The target is the NusG domain-containing protein from Bacteria division TA06.

Target sequence: MVVLRAALAAGEYCVIFAGDEEFGRFPLSKDRTVHVPGPLGTTDVVIRQGSVRVVDSPCPHRVCVSMGEKRRSGETVACVPNRVLVLVCSRRGSGVDAITR

Starting minibinder: DNHYTAEMLSFTVEVNGKTYDVEGFFIRKNGRPLAFIAQVGNFAIERYADDPDYAPYYSDEPENERKDAEKVARKAIKERVQ

Modelled complex:
């Protein structure tokens, strides 16, 4: 929980990474369920009413589920053992965003 | 337009004599640090570069990324555990 953060702009879309690849980009303005594959199974990501959250995950502690809803640009949720990252964005980038190691 | 990147990091830190395994994403926006989002056993840490309590630990030098993440993790774990 960020208590003293500056105000963030409303998110417009999210970018979902599965492992080291971009899985897709999804507008927050359209409700949907996204099934993201990972090494442990499927992580279920729900976009609803301008927000995104992980609702189910094969991760042993389900830490990403406990992170709740994200709606502001720059906010994230990650299911680290399943290598899933959801990043809330305010404008589409002109290039490809990537996860590197 | 905004450009986002993430790097996966894995390391250990010691807090109050106990060692913690940390794995997470170091995220940048337009080349500058945005957040470190990580899992430590059964809990998460999510700390942002615009948080005044954590901003000093995020440098503009990419070669310090692991050291930055270690400092952020150590502080966040200390806040969580006694």
């Amino acid at each position: 929980m960020v208590v003293l953060r500056a105000a963030l702009a409303a998110g417009e879309y999210c970018v979902i990474f599965a492992g080291d690849e971009e899985f897709g980009r999804f507008p927050l303005s359209k409700d949907r369920t996204v099934h993201v594959p990972g090494p442990l199974g499927t992580t279920d990501v729900v976009i609803r009413q301008g927000s995104v959250r992980v609702v189910d995950s094969p991760c042993p502690h389900r830490v990403c589920v406990s992170m709740g809803e994200k709606r502001r640009s720059g906010e994230t949720v990650a299911c680290v053992p399943n290598r899933v990252l959801v990043l809330v964005c305010s404008r589409r980038g002109s290039g490809v965003d990537a996860i590197t190691r | 337009d905004n450009h986002y990147t993430a790097e996966m990091l894995s390391f250990t830190v010691e807090v109050n004599g106990k060692t913690y395994d940390v794995e997470g994403f170091f995220i940048r926006k337009n080349g500058r640090p945005l957040a470190f989002i990580a899992q430590v056993g059964n809990f998460a840490i999510e700390r942002y570069a615009d948080d005044p309590d954590y901003a000093p630990y995020y440098s503009d030098e990419p070669e310090n990324e692991r050291k930055d993440a270690e400092k952020v993790a150590r502080k966040a774990i200390k806040e969580r555990v006694q």

All the complexes described here were modelled, and every binding outcome is a prediction drawn from them, not a measurement.

## Trial 1: position 25

The first swap was Phe25 to Tyr, in the binder's second strand, where the ring lay against the target's Ala78, Val80, Arg83, Val84 and Leu85. Computed binding went up sharply, and this design became the baseline.

Tyr25 kept only Ala78, Val80 and Leu85, but the binder's Met8 reached the target's Val80, and its Ile37 and Ala44 reached Met67. No hydrogen bond appeared for the hydroxyl, so the gain may have come from better seating of the surrounding sheet.

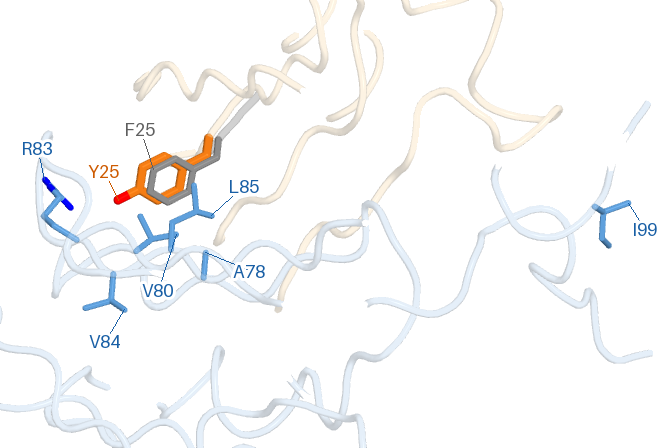
Phe25 to Tyr beside the target's Ala78, Val80 and Leu85, with the old side chain gray, the new one orange and target residues blue. In every panel, a dashed line is a polar contact in that particular model; the text goes by what most predictions agree on, which may be fewer bonds.

## Trial 2: position 4

Tyr4 to Leu changed a first-strand residue that rested on the target's Leu87 and Cys89. The result was a much poorer predicted binder, and Tyr4 stayed.

Leu4 held on to Leu87, touched Val96 and made backbone hydrogen bonds with Gly95 and Asp97, but it lost Cys89. The smaller side chain probably could not span the patch that the ring had covered.

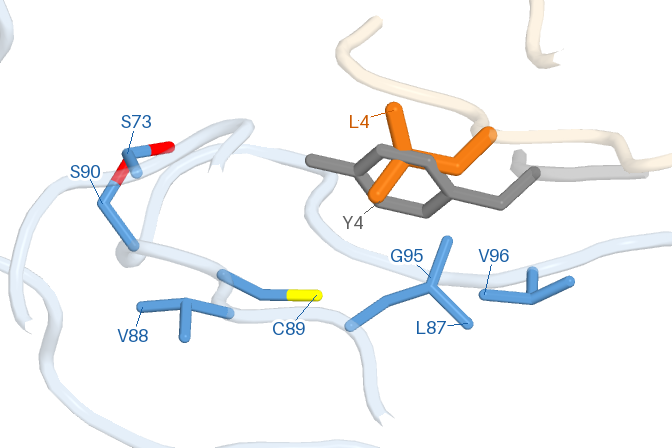
Tyr4 to Leu near the target's Leu87, Cys89 and Val96.

## Trial 3: position 2

The binder's Asn2, in the N-terminal loop, only grazed the target's Ser90. With the swap Asn2 to Glu, predicted binding improved, and the design became the new baseline.

Glu2 hydrogen-bonded to Ser90 and Ser94, and its backbone paired with Gly95. The binder's Tyr4 also gained a backbone bond to Gly95 and contact with Val96. A longer side chain ending in a carboxylate suits serine hydroxyls, and it likely helped anchor this target loop.

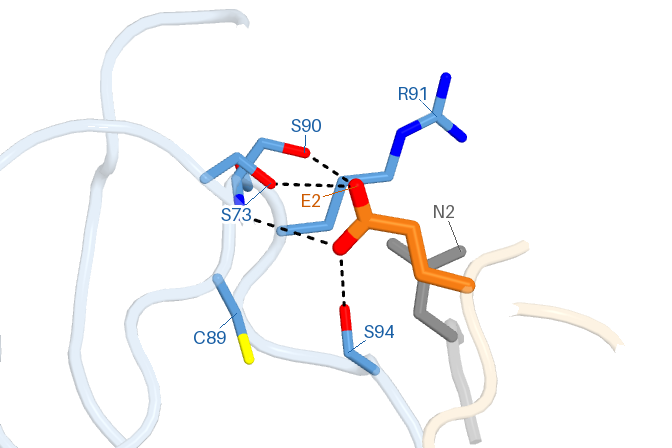
Asn2 to Glu beside the target's Ser73, Ser90 and Ser94.

## Trial 4: position 25

Tyr25 to Met replaced the ring lying on the target's Ala78, Val80 and Leu85. By the model, this design was far less likely to bind, and the swap was dropped.

Met25 touched Val80, Arg83 and Leu85 but missed Ala78. The binder also lost hydrogen bonds from Glu2 to Ser90 and from Tyr4 to Ser73. A flexible chain seemed a poor substitute for a flat ring here.

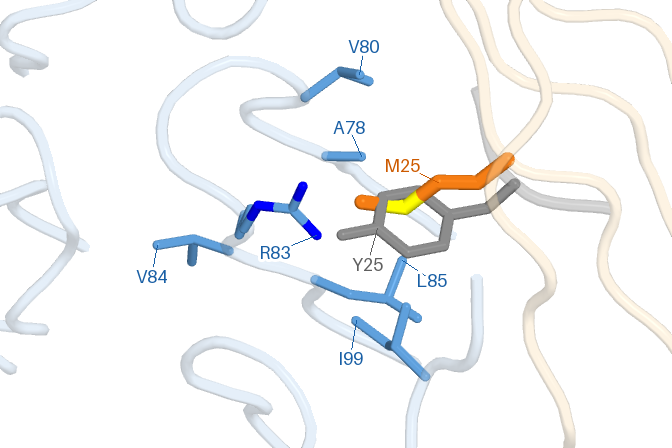
Tyr25 to Met among the target's Ala78, Val80, Arg83 and Leu85.

## Trial 5: position 46

Glu46 to Lys reversed a charge in the binder's fourth strand, where Glu46 touched the target's Met67 and formed a salt bridge with Lys70. Predicted binding was essentially unchanged, so the baseline stood.

Lys46 sat near the like charge of Lys70 and hydrogen-bonded to the backbone of Thr76. The binder shifted, trading some N-terminal hydrogen bonds for contacts with the target's Phe17, Asp20 and Arg25. These may have offset the lost salt bridge.

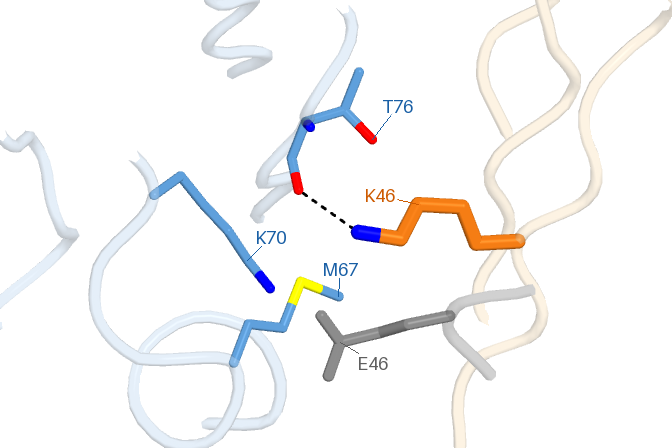
Glu46 to Lys near the target's Met67, Lys70 and Thr76.

## Trial 6: position 2

Glu2 to Arg altered the binder residue bonded to the target's Ser90, Ser94 and Gly95. The swap was predicted to be very harmful and was not kept.

Arg2 merely brushed Ser90 and the stretch from Arg92 to Gly95, and the binder's Tyr4 lost its backbone bond to Gly95. Arginine cannot accept hydrogen bonds as a carboxylate does, and the loop's own arginines may have repelled it.

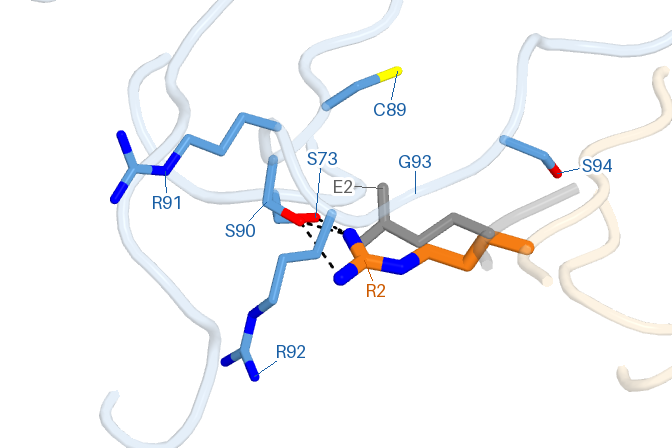
Glu2 to Arg beside the target loop carrying Ser90, Arg91, Arg92 and Ser94.

## Trial 7: position 39

In the binder's third strand, Gln39 lay against the target's Val63, Val80 and Pro81. After the swap Gln39 to Leu, computed binding fell steeply, and Gln39 was retained.

Leu39 touched the same nonpolar residues, which might have seemed a natural match for it. Farther away, the binder's Tyr4 lost its hold on Ser73, Gly95 and Val96. The local contacts did not explain the drop.

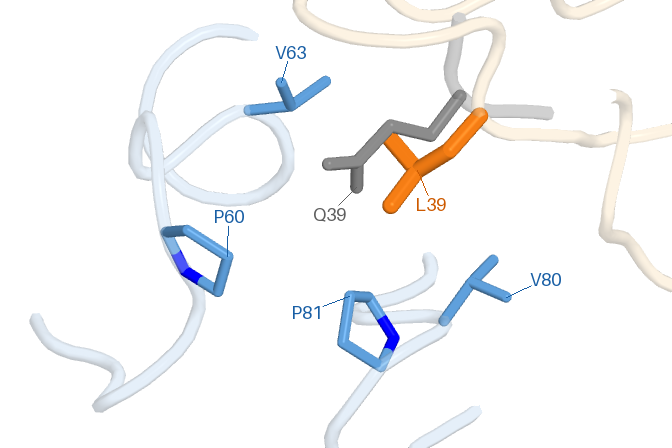
Gln39 to Leu near the target's Val63, Val80 and Pro81.

## Trial 8: position 25

Tyr25 to Trp enlarged the ring facing the target's Ala78, Val80 and Leu85. Predicted binding was greatly reduced, leaving the baseline as it was.

Trp25 added Arg83 and Val84, but the binder moved, and its Glu2 and Tyr4 lost hydrogen bonds to Ser90, Ser73 and Gly95. The indole was probably too bulky to fit without disturbing the N-terminal contacts.

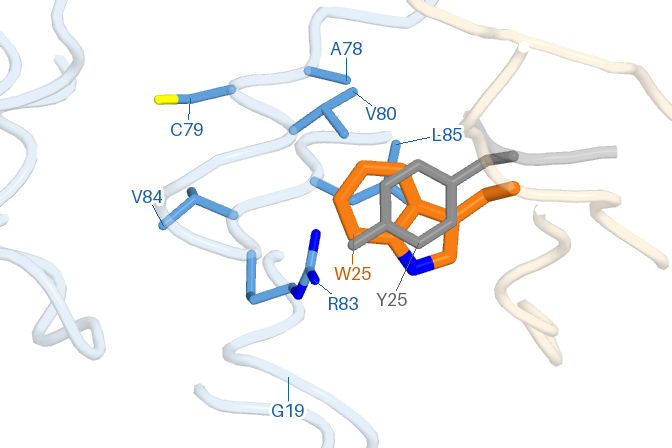
Tyr25 to Trp against the target's Ala78, Val80, Arg83, Val84 and Leu85.

## Trial 9: position 6

Ala6 to Val changed a first-strand residue that had only slight contact with the target's Leu85, Ala98 and Ile99. This gave a better predicted binder, which took over as the baseline.

Val6 nestled against Leu85 and Ile99, and its backbone bonded to Thr100. The binder's Glu7 reached Arg101 and its Tyr25 reached Ile99, though Met8 left Val80. Valine favors strands, and it likely filled a nonpolar gap while extending the pairing with the target's tail.

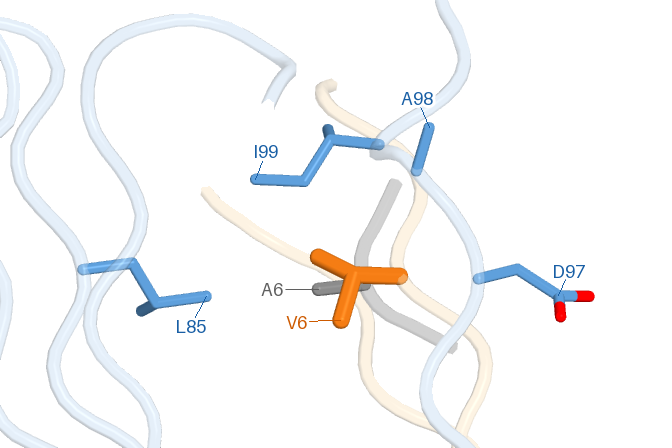
Ala6 to Val beside the target's Leu85, Ala98 and Ile99.

## Trial 10: position 7

Next came Glu7 to Lys, at a first-strand position touching the target's Thr100 and Arg101. The swap was predicted to be harmless but no help, and Glu7 remained.

Lys7 kept contact with Arg101 alone. Glu7 had formed no salt bridge there, which may be why reversing the charge mattered so little.

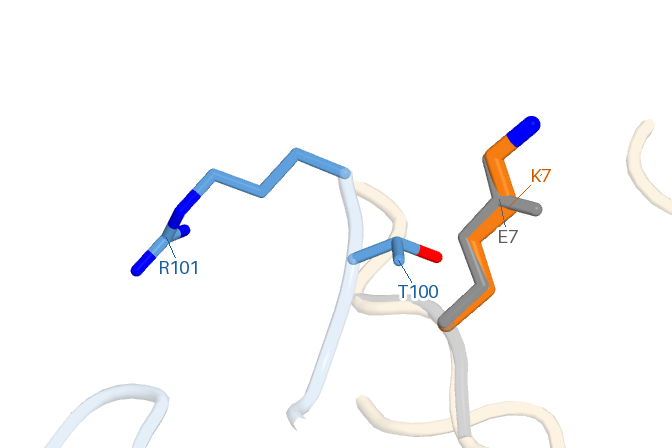
Glu7 to Lys near the target's Thr100 and Arg101.

## Trial 11: position 48

Tyr48 to Trp replaced a fourth-strand residue that leaned on the target's Arg5 and Glu75 and hydrogen-bonded to the backbone of Thr76. Computed binding went down, and the swap was set aside.

Trp48 preserved the Arg5 and Glu75 contacts but not the hydrogen bond. Despite some gains elsewhere, the binder's Val6 lost Leu85 and its Ala44 lost Met67. The tyrosine hydroxyl probably helped position this edge of the interface.

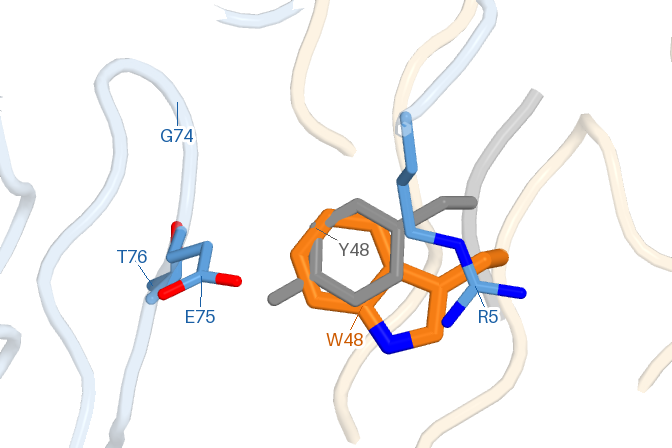
Tyr48 to Trp beside the target's Arg5, Glu75 and Thr76.

## Trial 12: position 50

The binder's loop residue Asp50 formed a salt bridge with the target's Arg5. The swap Asp50 to Thr left the design about as likely to bind, by the model, and the baseline was kept.

Thr50 gave up the bridge and only skimmed the target's Leu8. The ion pair evidently added little, perhaps because water competes well for charges at an interface's rim.

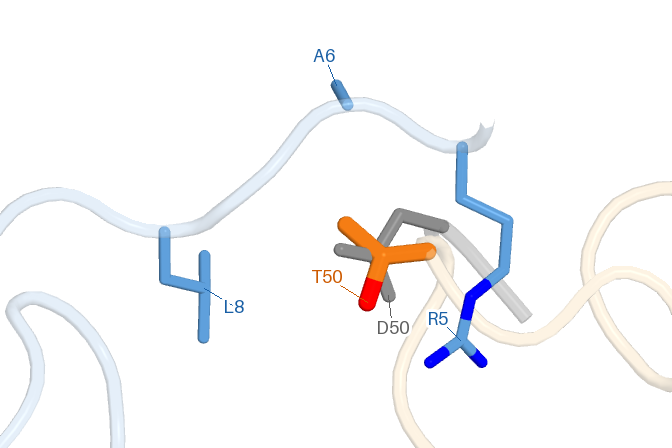
Asp50 to Thr near the target's Arg5 and Leu8.

## Trial 13: position 39

Gln39 to Met put an unbranched, nonpolar chain where the binder's glutamine met the target's Val63, Val80 and Pro81. The design was a far poorer predicted binder and was discarded.

Met39 touched the same residues, so the contacts again offered no explanation. Since leucine had also fared badly, the polar amide may matter in a way they did not reveal.

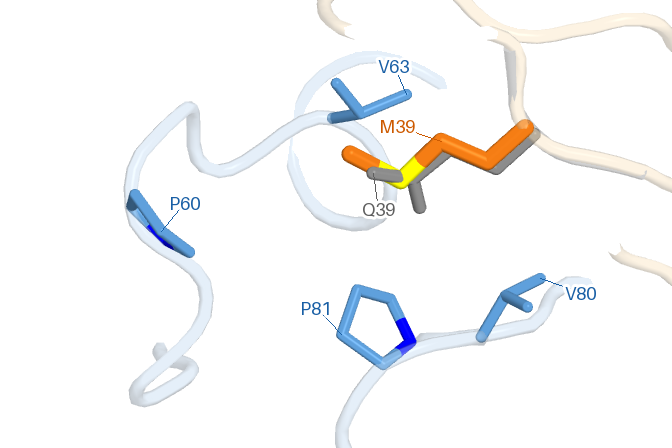
Gln39 to Met beside the target's Val63, Val80 and Pro81.

## Trial 14: position 2

In this baseline, the binder's Glu2 hydrogen-bonded to the target's Ser73, Ser90 and Ser94 and paired with the backbone of Gly95. Glu2 to Met reduced predicted binding severely, so Glu2 stayed.

Met2 kept only the backbone bond, and the binder's Tyr25 lost Ile99. Together with the asparagine and arginine results, this suggested that the site needed both glutamate's reach and its carboxylate.

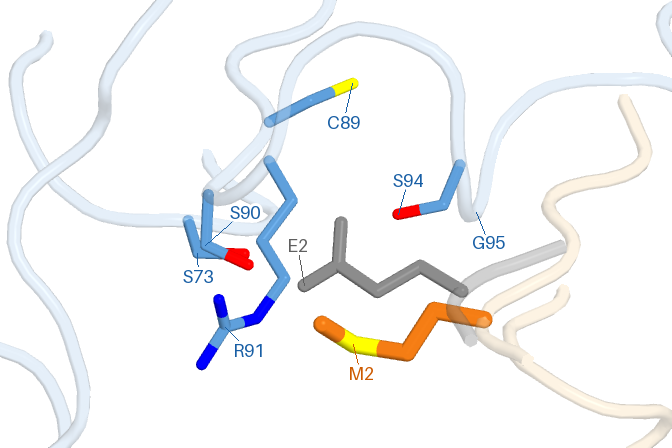
Glu2 to Met near the target's Ser73, Ser90, Ser94 and Gly95.

## Trial 15: position 4

Tyr4 to Asn changed a binder residue that by now covered the target's Leu87, Cys89, Ser94 and Val96, hydrogen-bonded to Ser73, and paired with the backbone at Gly95 and Asp97. Computed binding dropped a long way, and the swap was rejected.

Asn4 retained only Leu87, Val96 and the Gly95 bond, and the binder's His3 lost contact with Gly95. Like leucine, asparagine missed Cys89, pointing again to the reach of the tyrosine ring.

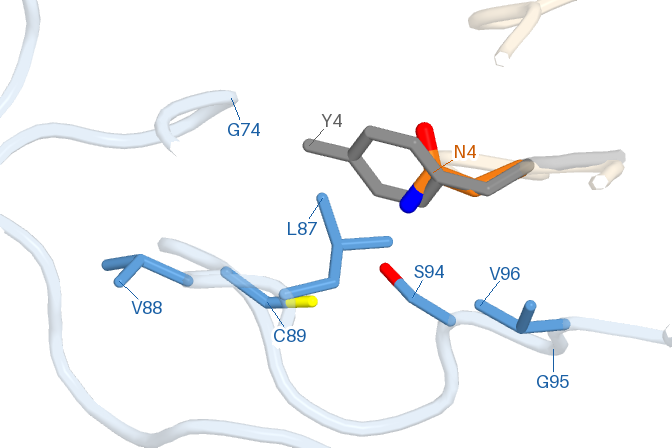
Tyr4 to Asn beside the target's Leu87, Cys89, Gly95 and Val96.

## Trial 16: position 46

Glu46 to Tyr placed a ring where the binder had touched the target's Met67 and paired with Lys70. The swap was predicted to be strongly harmful and was not adopted.

Tyr46 still met Met67, but the salt bridge was gone, the binder's Ala44 lost Met67, and Val6 lost a hydrogen bond to Thr100. Because lysine had been tolerated, the missing bridge was unlikely to be the whole cause. The rigid ring may have crowded the site.

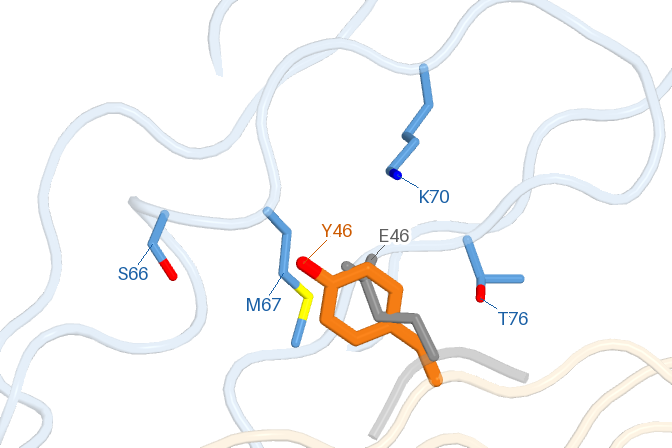
Glu46 to Tyr near the target's Met67 and Lys70.

## What the target wants

The best design carried Phe25 to Tyr, Asn2 to Glu and Ala6 to Val. It was a much better predicted binder than the start, with a confidently modelled interface.

Final sequence: DEHYTVEMLSFTVEVNGKTYDVEGYFIRKNGRPLAFIAQVGNFAIERYADDPDYAPYYSDEPENERKDAEKVARKAIKERVQ

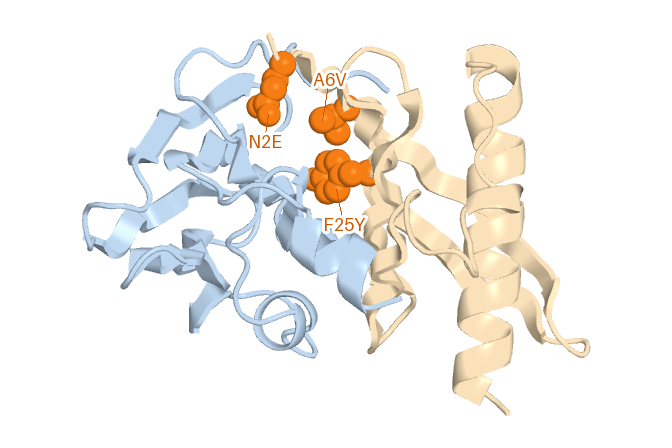
The final complex, with the target pale blue, the binder pale orange and the side chains changed from the start shown as orange spheres.

The predictions favored a binder whose first strand paired with the target's tail from Gly95 to Thr100. Along that stretch they favored glutamate at binder position 2 for the target's serines, tyrosine at 4 across Leu87 and Cys89, and a compact hydrophobic valine at 6 against Leu85 and Ile99. Elsewhere, they favored tyrosine at 25 over Ala78, Val80 and Leu85, glutamine at 39 despite its nonpolar neighbors, and tyrosine at 48 for its bond to Thr76.

The charges at binder positions 7, 46 and 50 looked negotiable, although only single swaps were tested. The predictions argued against arginine or methionine at 2, smaller side chains at 4, methionine at 25, hydrophobic replacements at 39, and extra aromatic bulk at 25, 46 or 48.